Interviewer: The target is a tail fiber assembly protein from Enterobacterales: MNDVYAVVDNNVVINVIIWDGISEWKPEAGNLVPLNGDAGIGWSYSDGVFTAPPPPERSHNALVAEAELQKSALLTVANNAIAPLQDAVDLEMATDDEQTLLLAWKKYRVLLNRVDTSAAPEIEWPTQPGERAS

The starting design is a 68-residue minibinder: PFPYELRQRRETPRARRLARMLARALMRLHRAERDGDDDAAARLRAFIPPFMDFLYANYGIYARPLHQ

A model of the two together, with the target as the first chain:
């Protein structure tokens, strides 16, 4: 039983409708196609297959903004990890492991600051110290 | 009354999935009312309005009746 329909005009989804199949109604343009999977307005439809559109320019800006938020969050994590380690080094209380970890986090932060978020979604994020457990 | 336009402000897979959950809830209510399942209908009438408010506020998701 179908609950959701796409209205398809010229092989493009122009509307998405919830319809019981009983109420007398007809779209002004296009034809009704059952929508049982993931699809939405702007998708292509041909031969029973819905195809996602390429990301719009506004979606690229949204991906860049998401990447900027992630970079900011990761910088906060790095700063919080560095601060106590730097304190231990400054007070000459750091263990050898703490010194090594501090250098790893500082290297990570340098690489992270260099990330170009305008290249989203094609971004190579640096690996955090400790992320690669093997 | 059916049909409804189903819309969302953001075209993400999560938003589309949530929109389909709303569509299913509306259809379940319709079926409960048609079948005389008063307990199910009452639960869905209590559930759907706050669910719609949540979806609209957080995702811009809504269902709007179409006129014949």
């Amino acid at each position: 039983m179908n609950d959701v329909y796409a209205v398809v005009d010229n092989n493009v989804v122009i509307n998405v409708i919830i319809w019981d199949g009983i109420s007398e109604w007809k779209p002004e343009a296009g034809n009704l196609v059952p929508l049982n999977g993931d699809a939405g307005i702007g998708w292509s439809y041909s031969d029973g297959v819905f195809t996602a559109p390429p990301p719009p320019e506004r979606s690229h800006n949204a991906l860049v903004a998401e990447a900027e938020l992630q970079k900011s969050a990761l910088l906060t994590v790095a700063n919080n990890a560095i601060a106590p380690l730097q304190d231990a080094v400054d007070l000459e209380m750091a263990t050898d492991d703490e010194q090594t970890l501090l250098l790893a986090w500082k290297k990570y932060r340098v690489l992270l600051n260099r990330v170009d978020t305008s290249a989203a979604p094609e971004i190579e994020w640096p690996t955090q110290p400790g992320e690669r457990a093997s | 009354p059916f049909p409804y336009e189903l819309r969302q402000r953001r075209e993400t897979p999560r938003a589309r999935r949530l929109a389909r959950m709303l569509a299913r809830a509306l259809m379940r209510l319709h079926r409960a009312e048609r079948d005389g399942d008063d307990d199910a209908a009452a639960r869905l009438r209590a559930f759907i309005p706050p669910f719609m408010d949540f979806l609209y506020a957080n995702y811009g998701i809504y269902a709007r009746p179409l006129h014949q």

How does it sit?

Designer: Its first strand pairs with a target strand, binder Tyr4 and Leu6 making backbone hydrogen bonds to target Ile18 and Val16. Its first helix rests Ala23 against target Ile18, and its arginines form salt bridges with target Asp3 and Asp38. All structures and outcomes here are computed predictions about the interface, not measurements.

Interviewer: Is the A23S variant a weaker or stronger partner for the target?

Designer: Weaker, the prediction says. Binder Ala23 lies against target Ile18, and with serine no reliable pose emerges. A hydroxyl is probably unwelcome against that hydrocarbon side chain. The starting design remains our reference, the best so far.

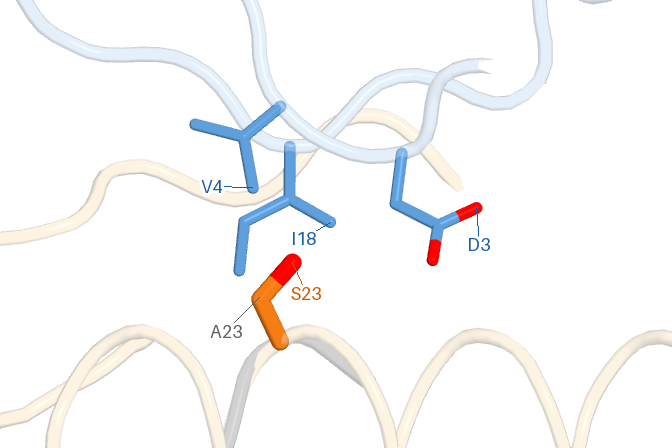
A23S laid onto the earlier pose near target Asp3, Val4 and Ile18, with the old side chain gray, the new orange and target residues blue. Dashes in these pictures mark polar contacts in a single prediction; a bond that most other predictions lack is treated as absent in the text.

Interviewer: Verdict on M27N?

Designer: Beneficial, as modelled, so it becomes the reference. Binder Met27 lies against target Asp3 and Asp20. Asparagine still touches Asp20 and hydrogen-bonds to both the side chain and backbone of Asp3. An amide seems to suit this acidic patch better, even though binder Arg31 loses its salt bridge to target Asp3.

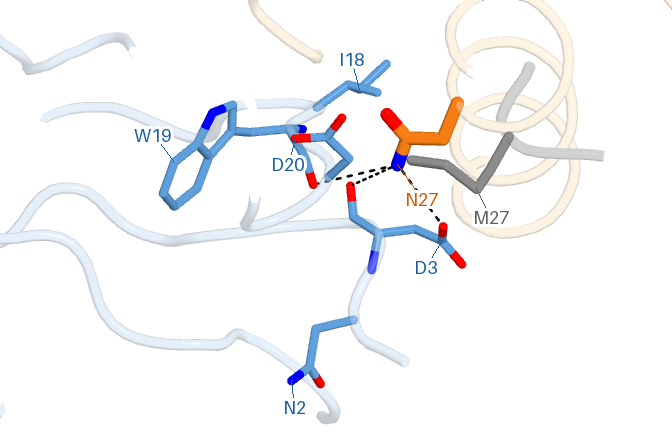
M27N among target Asn2, Asp3, Ile18, Trp19 and Asp20.

Interviewer: We are deciding what to keep, so should L6I bind worse than the reference?

Designer: Yes, it is expected to bind far worse. Binder Leu6 touches target Val4, Val16 and Ile18. Isoleucine keeps the backbone hydrogen bond but trades Val4 for Ile17, and binder Leu26 loses contact with target Ile18. Branching next to the backbone may fit this hydrophobic patch poorly.

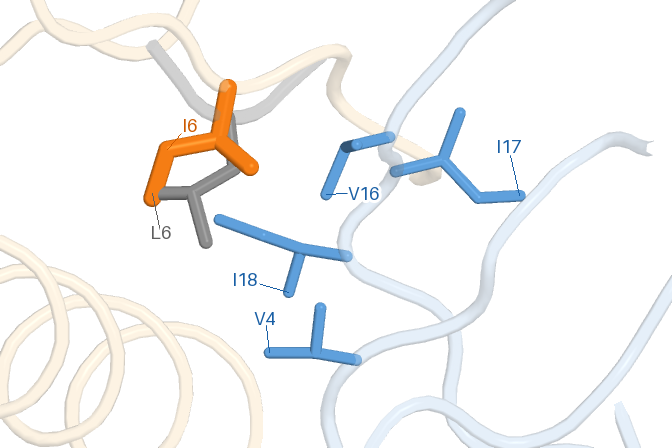
L6I beside target Val4, Val16, Ile17 and Ile18.

Interviewer: Could Q68K cost the binder some of its grip?

Designer: No, the predicted grip stays as before. The binder's last residue only grazes target Glu28, whether glutamine or lysine, so the added charge finds no steady salt bridge. The change is not kept.

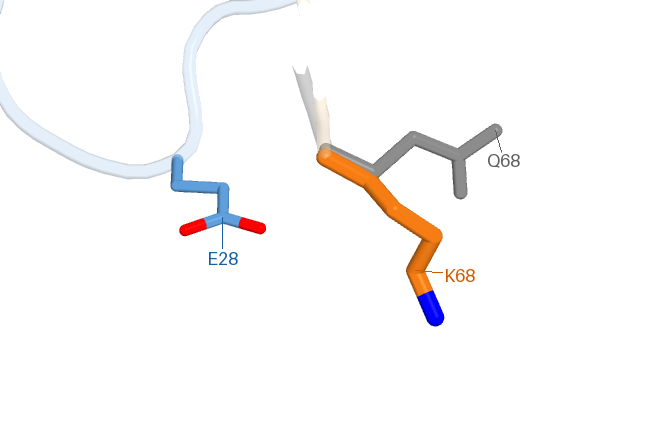
Q68K near target Glu28.

Interviewer: Is P3G/R7S/A23L a weaker or stronger partner?

Designer: Far weaker, by prediction, with no dependable pose. In the reference, binder Pro3 touches target Ile17, Trp19 and Trp25, binder Arg7 hydrogen-bonds to target Asn15, and binder Ala23 meets target Asp3 and Ile18. Glycine and serine may give up contacts while leucine crowds the helix, but this trial cannot separate them.

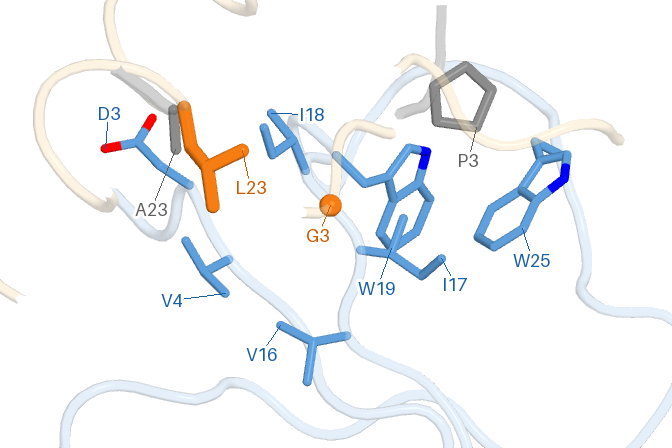
A23L and P3G laid onto the earlier pose, near target Asp3, Ile18, Trp19 and Trp25.

Interviewer: Verdict on F2Y?

Designer: Predicted to be beneficial, and it is carried forward. Binder Tyr2 keeps phenylalanine's contacts with target Trp19 and Ser23 and adds a hydrogen bond to the backbone of target Asp20. Keeping the ring while adding a polar tip plausibly explains the gain.

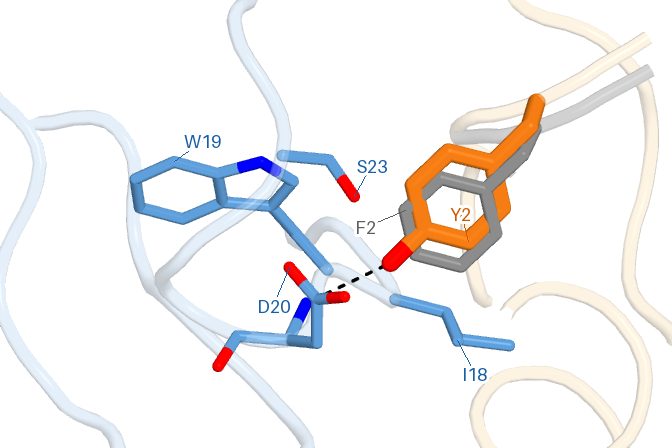
F2Y beside target Ile18, Trp19, Asp20 and Ser23.

Interviewer: Should we expect R24N to bind worse than this new reference?

Designer: No, it is computed to bind about the same. Binder Arg24 forms a salt bridge with target Asp3, and asparagine substitutes a hydrogen bond to the same residue. A neutral donor apparently suffices. The reference keeps arginine.

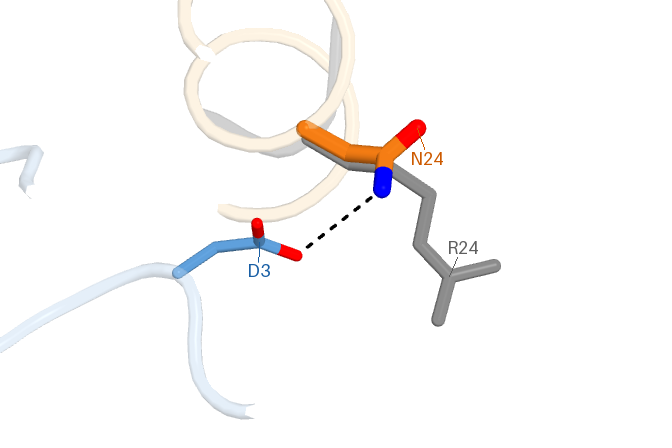
R24N beside target Asp3.

Interviewer: Could P3V loosen the binder's hold?

Designer: No, the modelled hold is much the same, so proline stays. Valine still touches target Trp19 and Trp25, though not Ile17. Binder Tyr2 loses its hydrogen bond while binder Arg34 gains a salt bridge to target Asp20, so the differences may cancel.

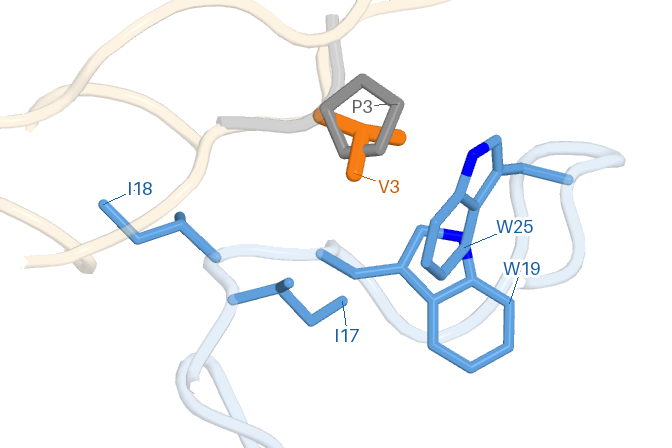
P3V beside target Ile17, Ile18, Trp19 and Trp25.

Interviewer: Does E11Q make a weaker or stronger partner?

Designer: Neither, going by the prediction. Binder Glu11 sits in a loop without lasting target contact, and glutamine only brushes target Ala39, so there is probably little to gain. The reference stands.

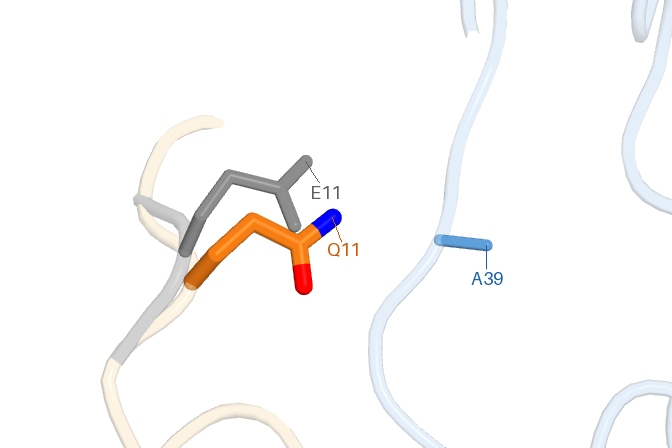
E11Q near target Ala39.

Interviewer: Verdict on P3V/Y4W/A63V?

Designer: Beneficial in the model, and all three enter the reference. Binder Val3 touches target Ile17 and Trp25, binder Trp4 keeps tyrosine's backbone bond and packing with target Ile18, and binder position 63 still only skims Ile18. Binder Asn27 gains a hydrogen bond to the backbone of target Trp19, and binder His67 reaches target Trp25, though binder Tyr2 loses its hydrogen bond. P3V alone is neutral, which points to the other changes or the combination, without singling one out.

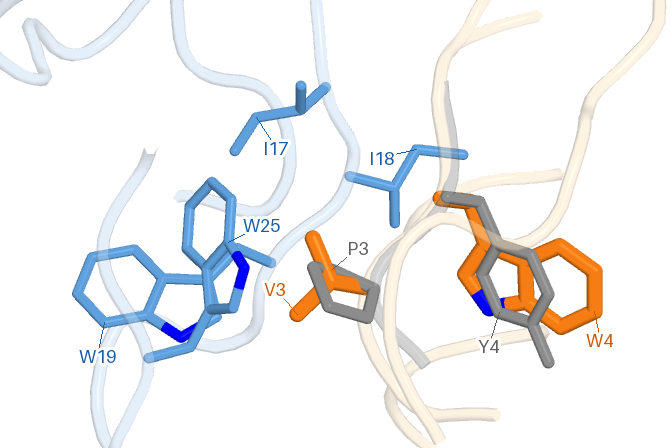
P3V and Y4W beside target Ile17, Ile18, Trp19 and Trp25.

Interviewer: For choosing what to keep, should R16F bind worse than the reference?

Designer: Yes, far worse, as predicted. Binder Arg16 forms a salt bridge with target Asp38. Phenylalanine instead lies against target Val4 and the stretch from Leu35 to Asp38, and the pose shifts. Binder Leu6 loses target Val4, and binder Arg7 its bond to target Asn15. The new packing seems a poor exchange for the charge pair and those strand contacts.

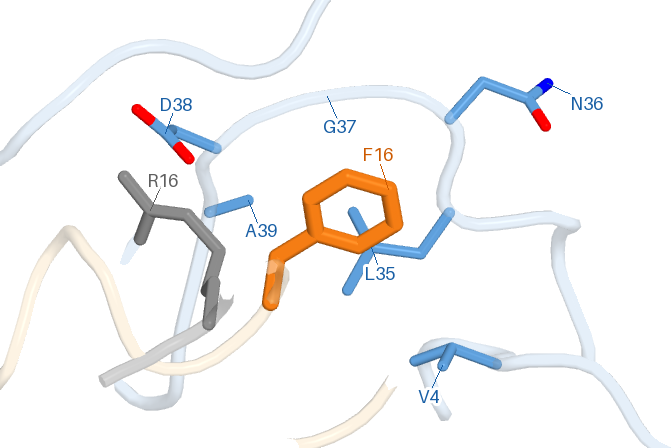
R16F, with the old binder laid onto the new pose, near target Val4 and Leu35 through Ala39.

Interviewer: Could R31H cost some grip?

Designer: Yes, the predicted grip loosens sharply, and no trustworthy pose remains. Binder Arg31 has no stable target contact in the reference, so the contacts do not explain this.

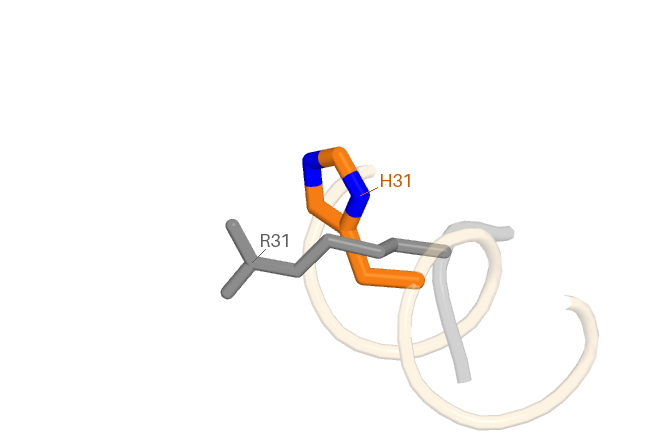
R31H laid onto the earlier pose, with no target residue close enough to draw.

Interviewer: Is E5D/H30Y/L66Y a weaker or stronger partner?

Designer: Much weaker in the model, which cannot place it with confidence. In the reference, binder Glu5 and His30 hydrogen-bond to target Asn15 and Ser23 respectively, and binder Leu66 leans on target Trp25. A shorter acid or either bulkier ring could disturb these, and the trial does not say which.

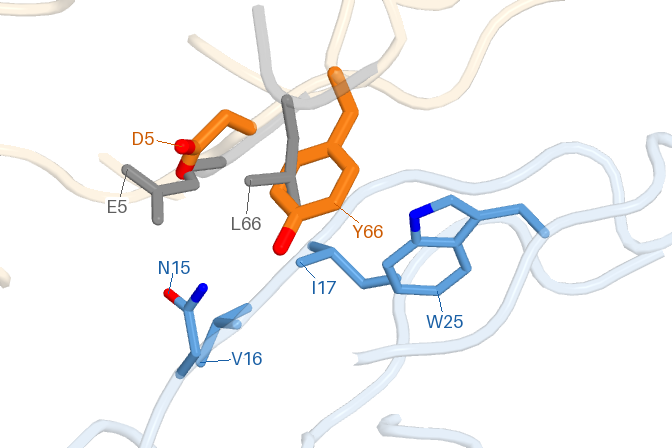
L66Y and E5D near target Asn15, Val16, Ile17 and Trp25.

Interviewer: Verdict on W4Y/N27L/P50N?

Designer: Detrimental, as computed. Binder Tyr4 keeps the strand pairing, and binder position 50 has no lasting target contact either way. Binder Leu27 touches target Asp3, Ile18, Trp19 and Asp20 but lacks asparagine's hydrogen bonds. That loss is a plausible cause, consistent with M27N, though it is not isolated here.

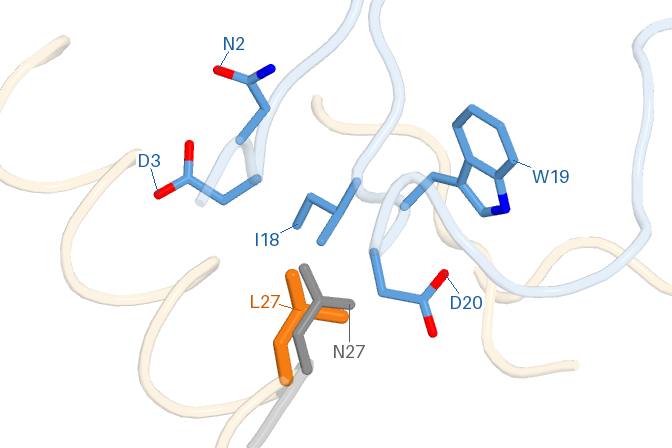
N27L among target Asn2, Asp3, Ile18, Trp19 and Asp20.

Interviewer: Should R34H bind worse than the reference?

Designer: No, predicted binding is about the same. Binder Arg34 only grazes target Asp20 and Ser23, and histidine makes no persistent contact, so little seems to be lost. Arginine stays.

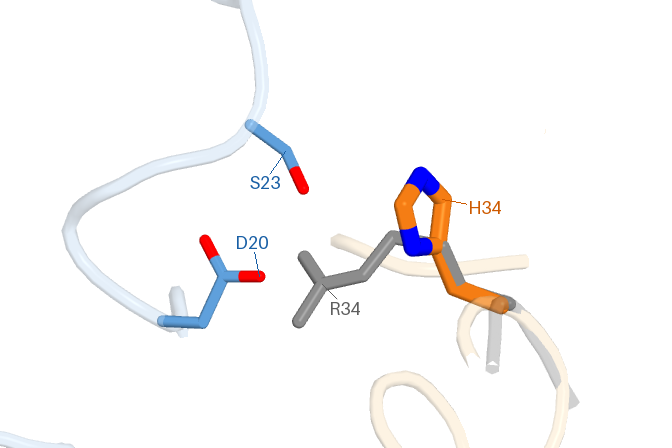
R34H near target Asp20 and Ser23.

Interviewer: Could H30D cost the binder some of its hold?

Designer: Yes, the modelled hold loosens greatly. Binder His30 hydrogen-bonds to target Ser23, whereas aspartate puts a negative charge near target Asp20. Repulsion is the likely problem. Binder Asn27 also loses its bond to target Trp19, and binder Arg16 its salt bridge.

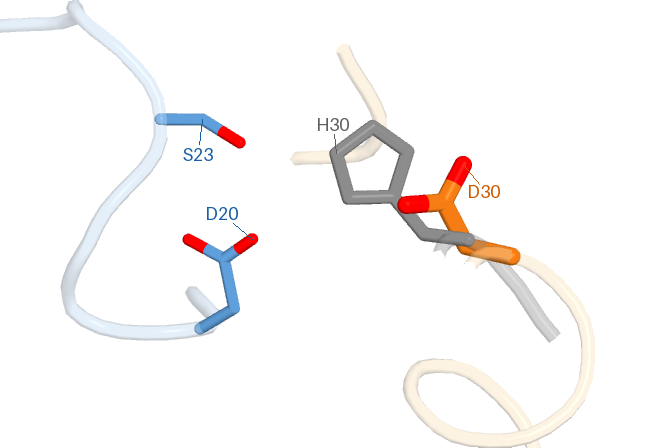
H30D beside target Asp20 and Ser23.

Interviewer: Is E5D alone a weaker or stronger partner?

Designer: Far weaker, the prediction suggests. Binder Glu5 both hydrogen-bonds to target Asn15 and lies against it. Aspartate keeps only the bond, the pose shifts, and binder Leu6 and Arg16 lose their packing against target Val4 and Asp38, along with the Arg16 salt bridge. Being one carbon shorter may pull the binder out of position. This change could also suffice to explain E5D/H30Y/L66Y.

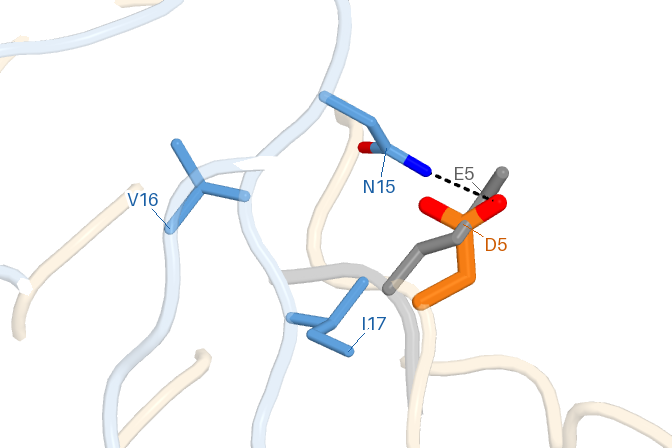
E5D beside target Asn15, Val16 and Ile17.

Interviewer: Verdict on L6V?

Designer: Predicted to be detrimental. Like isoleucine, valine keeps the backbone bond to target Val16 but touches Ile17 instead of Val4. Both branch next to the backbone, and isoleucine matches leucine in size, so shape seems to matter more than bulk.

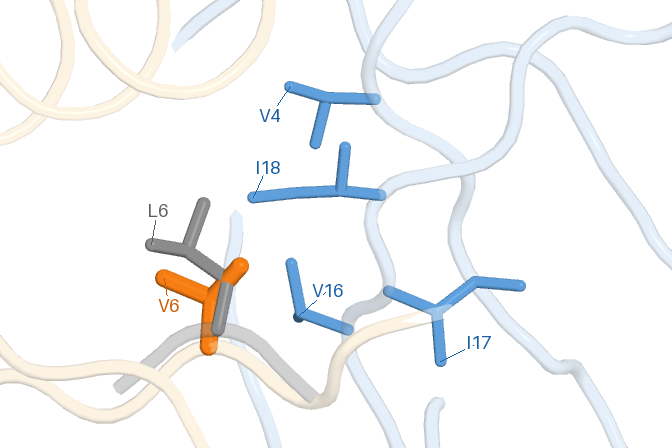
L6V beside target Val4, Val16, Ile17 and Ile18.

Interviewer: Should A23L alone bind worse than the reference?

Designer: Yes, it is predicted to bind far worse, with no reliable pose. Binder Ala23 fits against target Asp3 and Ile18, where leucine probably lacks room. Together with A23S, that suggests a site for something both small and nonpolar.

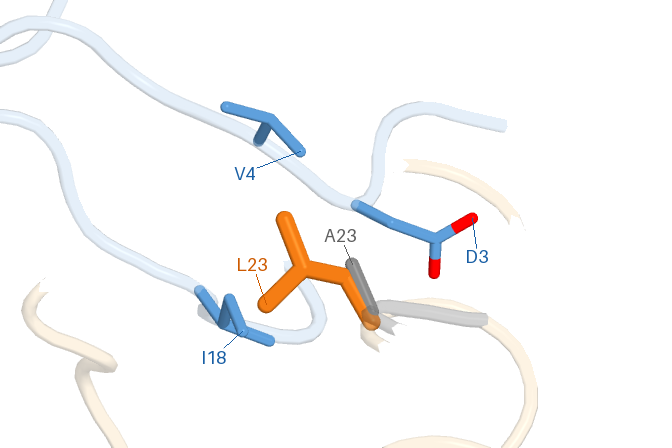
A23L laid onto the earlier pose near target Asp3, Val4 and Ile18.

Interviewer: Which design comes out best overall?

Designer: The one carrying F2Y/P3V/Y4W/M27N/A63V. It is predicted to bind far better than the start, with a confidently modelled interface. Its sequence is: PYVWELRQRRETPRARRLARMLARALNRLHRAERDGDDDAAARLRAFIPPFMDFLYANYGIYVRPLHQ

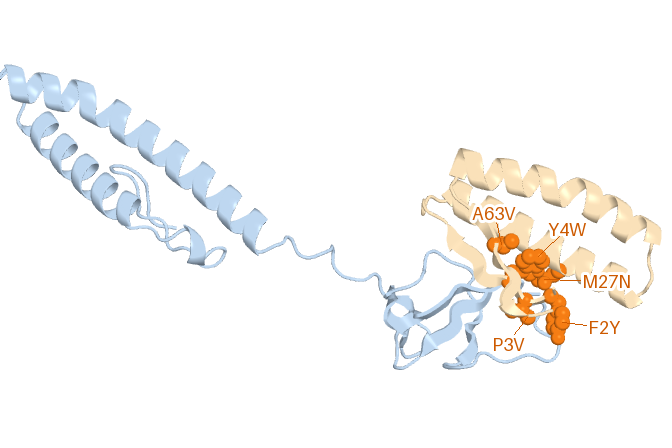
The final complex, with the target pale blue, the binder pale orange and side chains that differ from the start as orange spheres.

Interviewer: What does this target want from a binder?

Designer: The predictions favor a strand paired with target Val16 and Ile18 through binder positions 6 and 4. Along it, they favor leucine at 6 to reach target Val4, and glutamate at 5 to meet target Asn15, which binder Arg7 also bonds. Tyrosine does better than phenylalanine at 2, although its added hydrogen bond does not persist. Proline or valine at 3 covers target Trp25, and an aromatic ring at 4 covers target Ile18.

On the binder's helix, they favor a small nonpolar residue at 23 and polar partners for the target's acidic loops: asparagine at 27 for Asp3 and the Trp19 backbone, histidine at 30 for Ser23, and arginine at 16 for Asp38. Binder positions 11, 24, 34 and 68 tolerate the changes tried.

They disfavor branching next to the backbone at 6, a shorter acid at 5, phenylalanine at 16, bulk or a hydroxyl at 23, a greasy side chain at 27, histidine at 31 for reasons unclear, and a negative charge at 30 beside target Asp20.